Researcher: A binder for this site on the tail terminator must cover greasy, aromatic side chains on its strands while accommodating charges of both signs beside them. Which side chains let a nanobody do both?

The target is MARPRLELQKILKDIVPNVYFQPPNNLQMAYPCIIYARDNMDVSYADNGPYRHAIRYEVTVIDQNPDSALVDQVALLPLASHNRFFTADNLNHDVFTLYF

The starting nanobody is QVQLVESGGGSVQAGGSLRLSCAASGSISRIYIVGWFRQAPGKEREGVAALIIRFGLAYYADSVKGRFTVSLDNAKNTVYLQMNSLKPEDTALYYCAADLQGQRSSSSLSGLAYWGQGTQVTVSA

A model of the two together, with the target as the first chain:
């Protein structure tokens, strides 16, 4: 059974105060932050292991600090995997796939 | 695979405007990020703007903030760069580039996987 999104919101808020779910384009965000969105709404009933009933999220940690502890904390979440890293506008972006 | 085609380049007087288009083959929903880059004669290629497609999150180089705007038309699979208040120093060959969702990328935007051929922008004093 996929867990409620608001439970994920709370878990991410324990990592960093600024957490935005699918933020609109005009939102002025504060940094450091986590932004996330549903990546796939497919609730699979196939027997494919630990995430067969989970929702896939894309979770991005955005931080000016190159030694951000937030990245490590997200990496340790169950069913999290790191996809990419890049810098833009002096902000470090670490992008994860997370099943919840 | 993604193919990117830029258009909209041309000549304009200082203070003028141009809109560049970056048309992507296939569904734009497979693209994670589109970046706009430019290269002036005798200079290194530099990042101008970027758009994270899923969130509509835009970034700009300091030299273009407030003058350039990046936007997306999902129906046309096209990312636009609106360039206002153009200056002679904006003269360059402009490229769009992209990475797909799920791809490993470098620590900089200059390492994007797919690149267009470029479109020339010339701004006269």
């Amino acid at each position: 059974m996929a867990r409620p999104r608001l439970e994920l919101q709370k878990i991410l808020k324990d990592i960093v105060p600024n957490v935005y779910f699918q933020p609109p384009n005009n939102l002025q965000m504060a940094y450091p932050c986590i932004i996330y969105a549903r990546d796939n709404m497919d609730v699979s009933y196939a027997d494919n292991g630990p995430y067969r009933h989970a929702i896939r999220y894309e979770v991005t940690v955005i931080d000016q600090n190159p030694d951000s502890a937030l990245v490590d904390q997200v990496a340790l979440l169950p069913l999290a995997s790191h996809n990419r890293f890049f810098t833009a506008d002096n902000l470090n972006h670490d992008v994860f796939t997370l099943y919840f | 695979q993604v193919q990117l085609v830029e258009s909209g380049g041309g000549s304009v007087q200082a203070g003028g405007s141009l809109r560049l288009s970056c048309a992507a083959s296939g569904s734009i929903s497979r693209i994670y990020i589109v970046g706009w880059f430019r290269q002036a004669p005798g200079k290194e290629r530099e990042g101008v703007a970027a758009l994270i497609i899923r969130f509509g999150l835009a970034y700009y180089a300091d030299s273009v903030k407030g003058r350039f705007t990046v936007s997306l038309d999902n129906a046309k699979n096209t990312v636009y760069l609106q360039m206002n208040s153009l200056k002679p120093e904006d003269t360059a060959l402009y490229y769009c580039a992209a990475d797909l969702q799920g791809q490993r990328s470098s620590s900089s935007l200059s390492g994007l996987a797919y690149w267009g051929q470029g479109t020339q922008v010339t701004v006269s004093a």

Modeller: Every structure and outcome here is computed, not measured. Numbering runs sequentially along each chain, without an antibody scheme. Substitutions are always in the nanobody, and the residues they contact belong to the target. Each mutant is compared with the parent, the best design so far.

Researcher: Take F55L+Y59M+S106R+L109F. In CDR2, F55 lies against target P23, I35, Y36 and A37, and Y59 against A88, D89 and H93, hydrogen-bonding to H93. In CDR3, S106 grazes F85 and L109 meets F86.

Modeller: Computed binding drops sharply, and no reliable pose emerges. Losing both CDR2 rings may be responsible, though the substitutions cannot be separated.

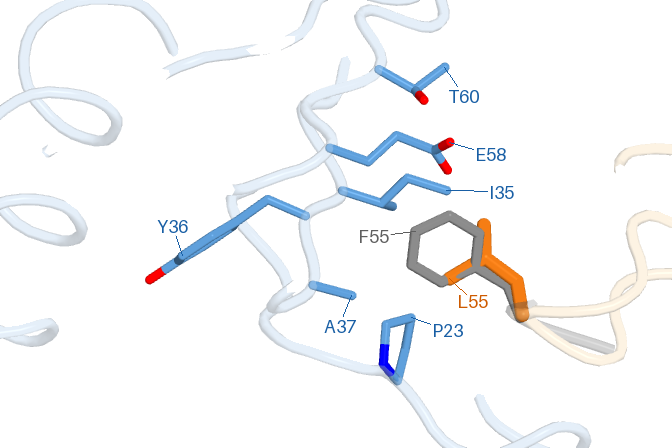
F55L is overlaid on the parent's pose near target P23, I35, Y36 and A37, with the old side chain gray, the new orange and the target blue. The close-ups each come from a single predicted structure, whose polar contacts are dashed; the discussion ignores those that don't recur across predictions.

Researcher: What about Y32H+L57I? Y32 in CDR1 rests on target E58, R84 and F86, and L57 in CDR2 on M29.

Modeller: The pair is predicted to destabilize the complex severely, leaving its geometry uncertain. Histidine, smaller and more polar, may cover tyrosine's patch poorly.

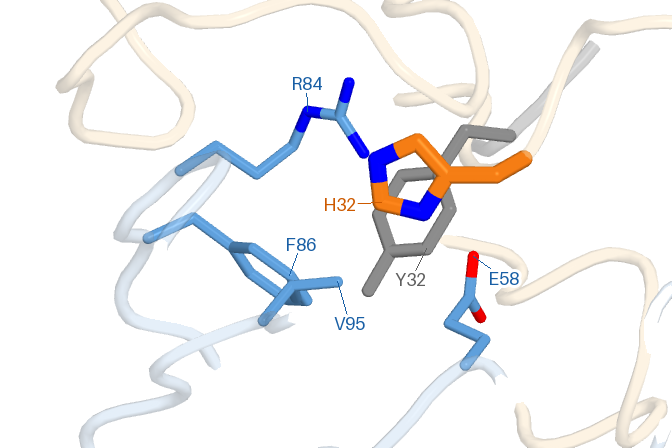
Y32H is shown with target E58, R84 and F86.

Researcher: And F55G+D99E? F55 covers the patch around target I35, while D99 in CDR3 forms a salt bridge with R84.

Modeller: Computed binding falls steeply, with no dependable pose. Glycine removes the ring, and glutamate keeps the charge but may overreach.

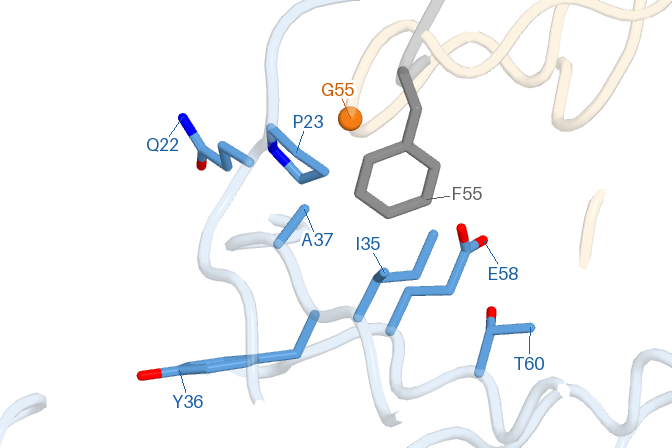
F55G is shown with target P23, I35, Y36 and A37.

Researcher: What of G56L+L57I in CDR2? G56 brushes target N25, and L57 touches M29.

Modeller: It is predicted to be harmless but no improvement, so the parent stays. L56 packs against N25 and I57 keeps M29, while nanobody R54 loses packing with D39. These shifts may cancel.

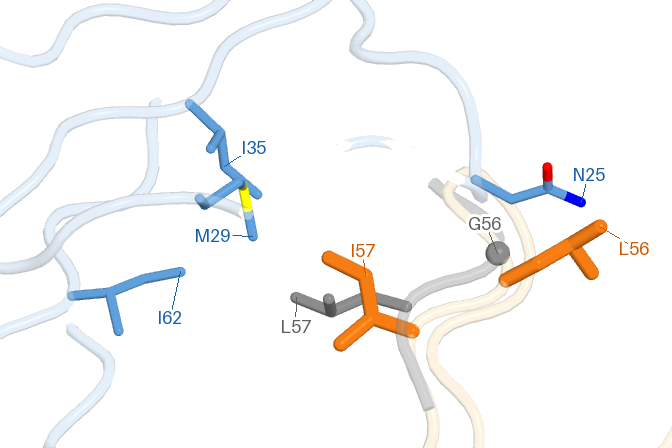
G56L and L57I are shown with target N25 and M29.

Researcher: How about A50L+G56E? A50 in CDR2 has no lasting contact, and G56 only skims target N25.

Modeller: This is predicted to boost binding greatly and becomes the parent. E56 settles against N25, L50 just reaches A88, and nanobody F55 gains Q22. Fuller coverage may help, but neither substitution is isolated.

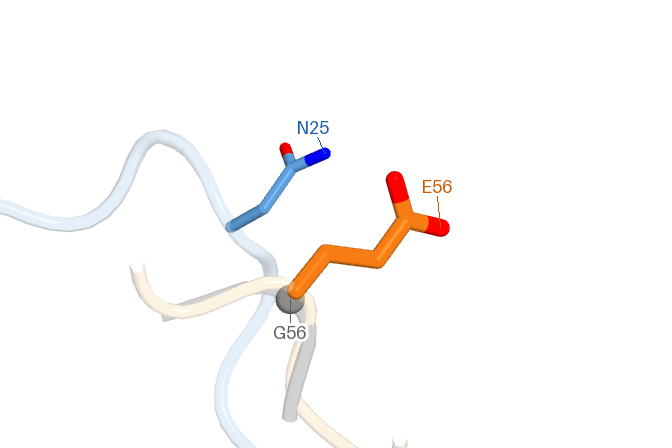
G56E is shown with target N25.

Researcher: Consider I33W+L57N+D99N+L109Q. I33 in CDR1 and L109 both touch target F86, L57 touches M29, and D99 pairs with R84.

Modeller: The set is predicted to be very harmful, and its placement is unresolved. Amides replace greasy contacts and a charge, while tryptophan may crowd F86.

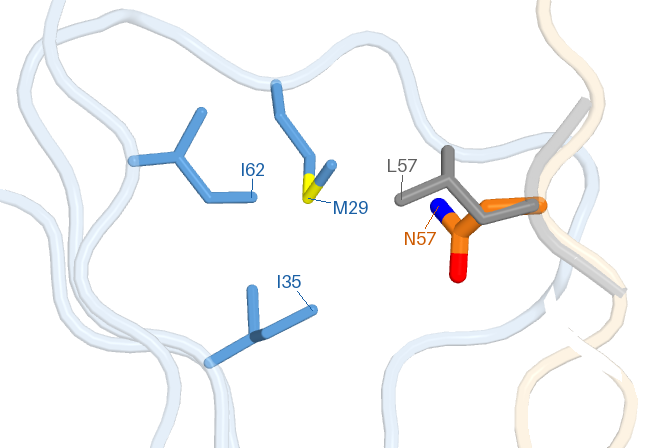
L57N is overlaid on the parent's pose near target M29, I35 and I62.

Researcher: What about Y32H+S108L? Y32 spans target E58, R84 and F86, and S108 in CDR3 has no steady partner.

Modeller: Computed binding goes far down, without a trustworthy pose. Y32H recurs with a different companion, which strengthens the suspicion against it.

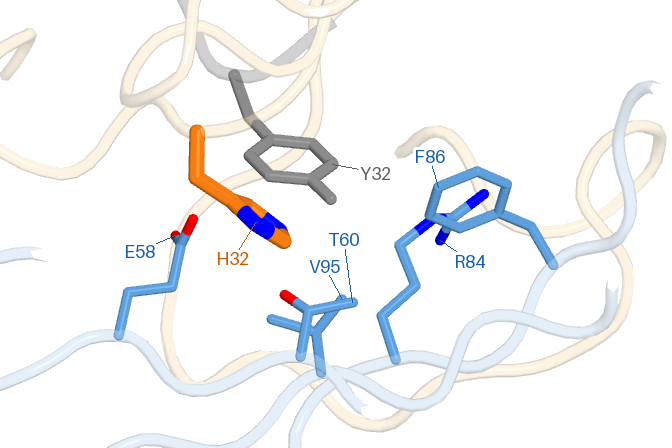
Y32H is shown with target E58, R84, F86 and V95.

Researcher: And R54I+Y59L+G102S+R104Y? R54 in CDR2 touches target A37, forms salt bridges with D39 and E58, and hydrogen-bonds to R38's backbone. Y59 bonds to H93. In CDR3, G102 grazes M41, and R104 touches N83 and bonds to H82's backbone.

Modeller: These are predicted to diminish binding heavily, and no clear pose forms. Isoleucine and leucine cannot make the old side chains' polar bonds, a plausible cause.

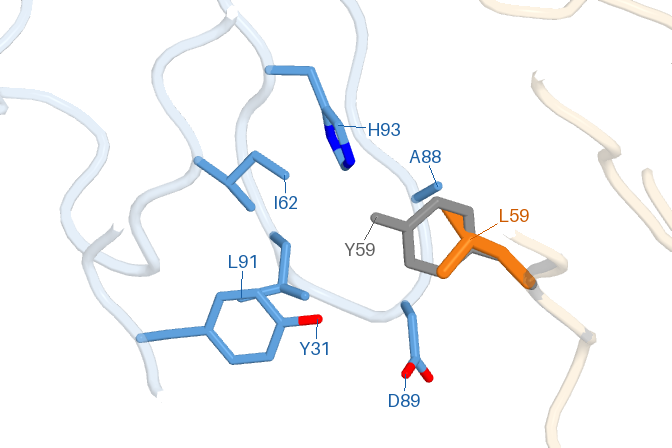
Y59L is overlaid on the parent's pose near target A88, D89 and H93.

Researcher: Take S29R+V34L+F55Y+E56G. S29 and V34 in CDR1 lack steady contacts, F55 covers target Q22, P23 and I35 through A37, and E56 touches N25.

Modeller: The mutant is predicted to stabilize the complex and becomes the parent. Y55 keeps that patch except Q22 and hydrogen-bonds to E58, so its hydroxyl may contribute. G56 merely brushes N25, and R29 and L34 find no partners. Elsewhere, nanobody L50 gains F86, R54 packs against E58, and D62 no longer sits near the like-charged D89.

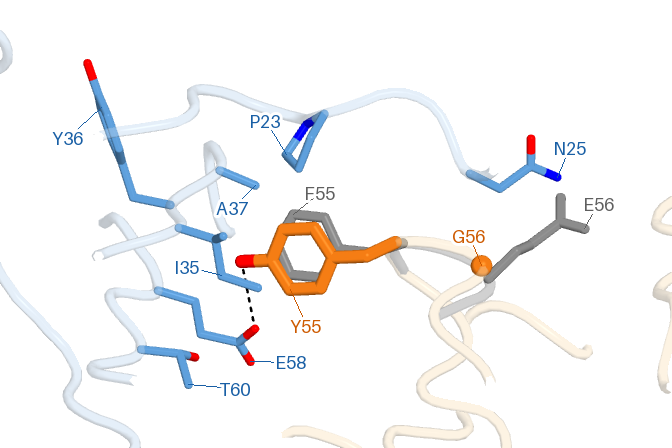
F55Y and E56G are shown with target N25, I35 and E58.

Researcher: What of G56E+L57I? G56 skims target N25, and L57 rests on M29.

Modeller: Computed binding goes up, making this the parent. E56 packs against N25 and hydrogen-bonds to it, and I57 keeps M29, although nanobody R54 loses packing with A37 and E58. Since L57I brought no gain alongside G56L, glutamate is the likelier contributor.

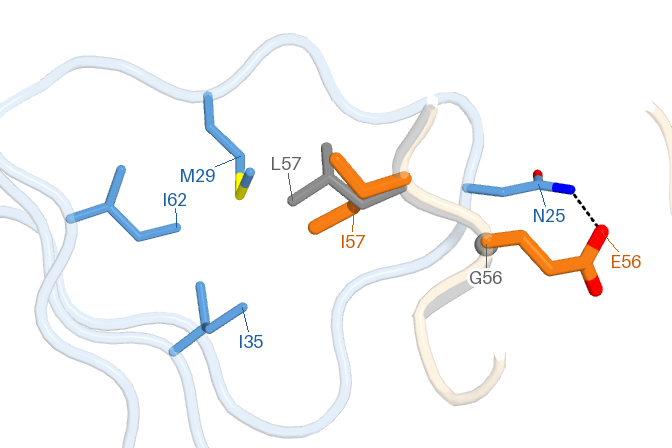
G56E and L57I are shown with target N25 and M29.

Researcher: How about Y32E+Y59I+D99S+S107M? Y32 and D99 engage target R84, Y59 bonds to H93, and S107 in CDR3 grazes F85 and F86.

Modeller: They are predicted to destabilize the complex greatly, with no credible pose. Both tyrosine rings and the salt bridge go, and nanobody E32 might repel target E58.

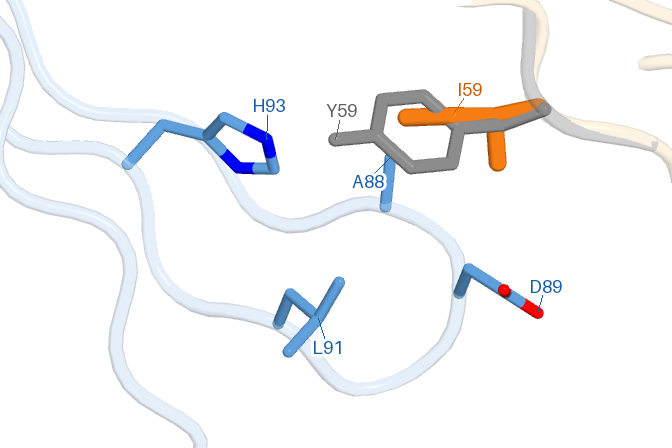
Y59I is overlaid on the parent's pose near target A88, D89 and H93.

Researcher: And Y32K+D99S? Y32 lies against target R84 and its neighbours, and D99 balances R84's charge.

Modeller: This is predicted to be very harmful, and the pose is undetermined. Adding a positive charge near R84 while removing its acidic partner is probably unfavorable.

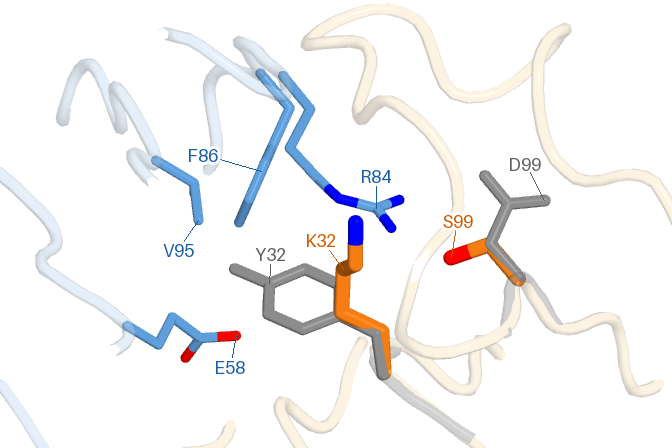
Y32K and D99S are overlaid on the parent's pose near target E58, R84 and F86.

Researcher: Consider Y55F+E56G+I57L+S107T. Y55 hydrogen-bonds to target E58 and E56 to N25, I57 touches M29, and S107 brushes F85 and F86.

Modeller: Computed binding falls a long way. F55 keeps the patch and regains Q22, L57 and T107 retain their predecessors' contacts, and nanobody R54 recovers A37. The hydrogen bonds from positions 55 and 56 disappear, which may explain the loss.

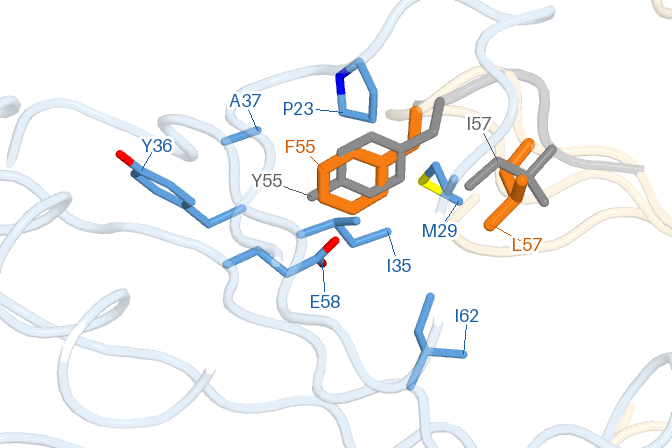
Y55F and I57L are shown with target M29, I35 and E58.

Researcher: What about I33Y+E56N? I33 touches target F86, and E56 bonds to N25.

Modeller: The pair is predicted to diminish binding markedly. Yet Y33 still meets F86, N56 still bonds to N25, and nanobody R54 regains packing with E58. The contacts do not explain this result.

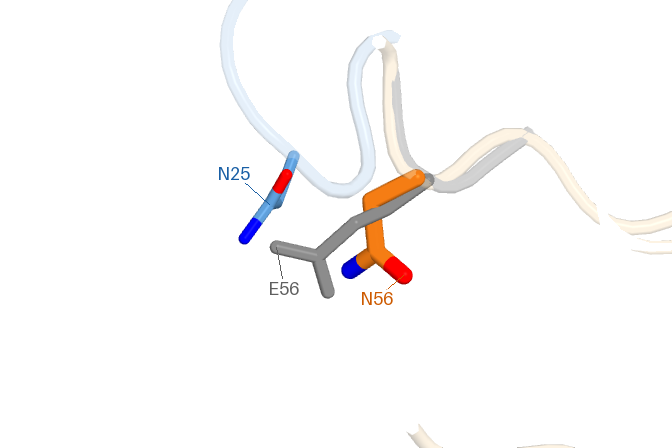
E56N is shown with target N25.

Researcher: And G102Y+L109M? G102 grazes target R84, and L109 rests on F86.

Modeller: Computed binding is essentially unchanged, so the parent stays. Y102 lies against D39, M41 and R56, hydrogen-bonding to D39, and M109 shifts to A88. Nanobody R54 gains packing with E58 as Y32 loses it, and D99's salt bridge breaks. Gains may offset losses.

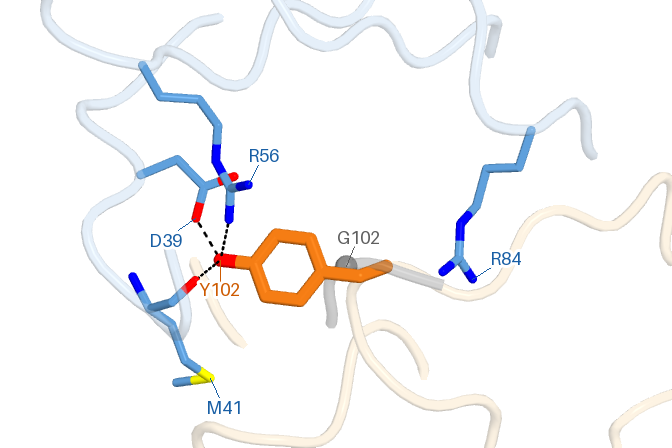
G102Y is shown with target D39, M41 and R56.

Researcher: Take Y32F+I33P+I52F+R54S. Y32, I33 and CDR2's I52 surround target F86, while R54 holds D39, E58 and R38's backbone.

Modeller: This is predicted to destabilize the complex badly, leaving no convincing pose. Serine cannot form salt bridges, and proline may distort CDR1.

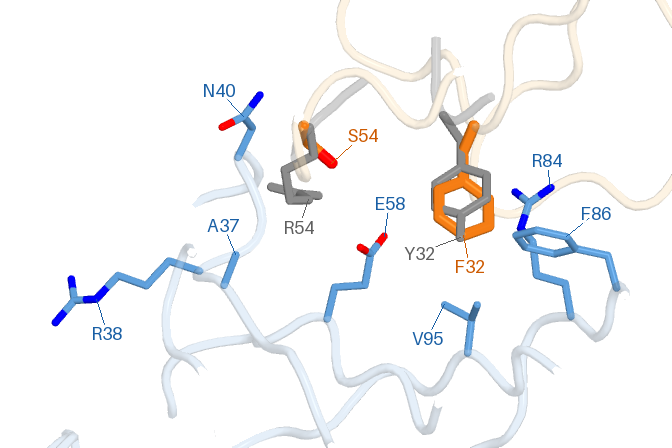
Y32F and R54S are overlaid on the parent's pose near target R38, E58 and F86.

Researcher: Which design comes out best?

Modeller: The one carrying S29R+V34L+A50L+F55Y+G56E+L57I. It is predicted to bind far better than the start, with moderate confidence in the interface.

Its sequence is QVQLVESGGGSVQAGGSLRLSCAASGSIRRIYILGWFRQAPGKEREGVALLIIRYEIAYYADSVKGRFTVSLDNAKNTVYLQMNSLKPEDTALYYCAADLQGQRSSSSLSGLAYWGQGTQVTVSA

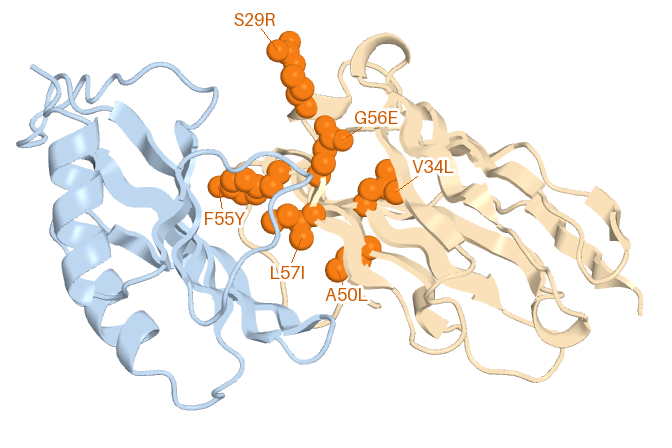
The final complex shows the target in pale blue, the nanobody in pale orange and the substituted side chains as orange spheres.

Researcher: What does this target want from a binder?

Modeller: The predictions favor surrounding target F86 with nanobody Y32 and aliphatic side chains at 33, 50, 52 and 109. They favor tyrosine at 55, covering the I35 patch and bonding to E58, and at 59, bonding to H93. Glutamate at 56 suits N25, and leucine or isoleucine at 57 suits M29.

Charges pair across the interface: nanobody R54 with target D39 and E58, K65 with D89, and D99 with R84, though the last bridge can apparently be traded for other contacts. The backbones of nanobody L100 and Q103 also hold R84.

The predictions argue against replacing Y32, R54, Y59 or D99, or removing the ring at 55. Substitutions always came in groups, however, so each preference remains an inference.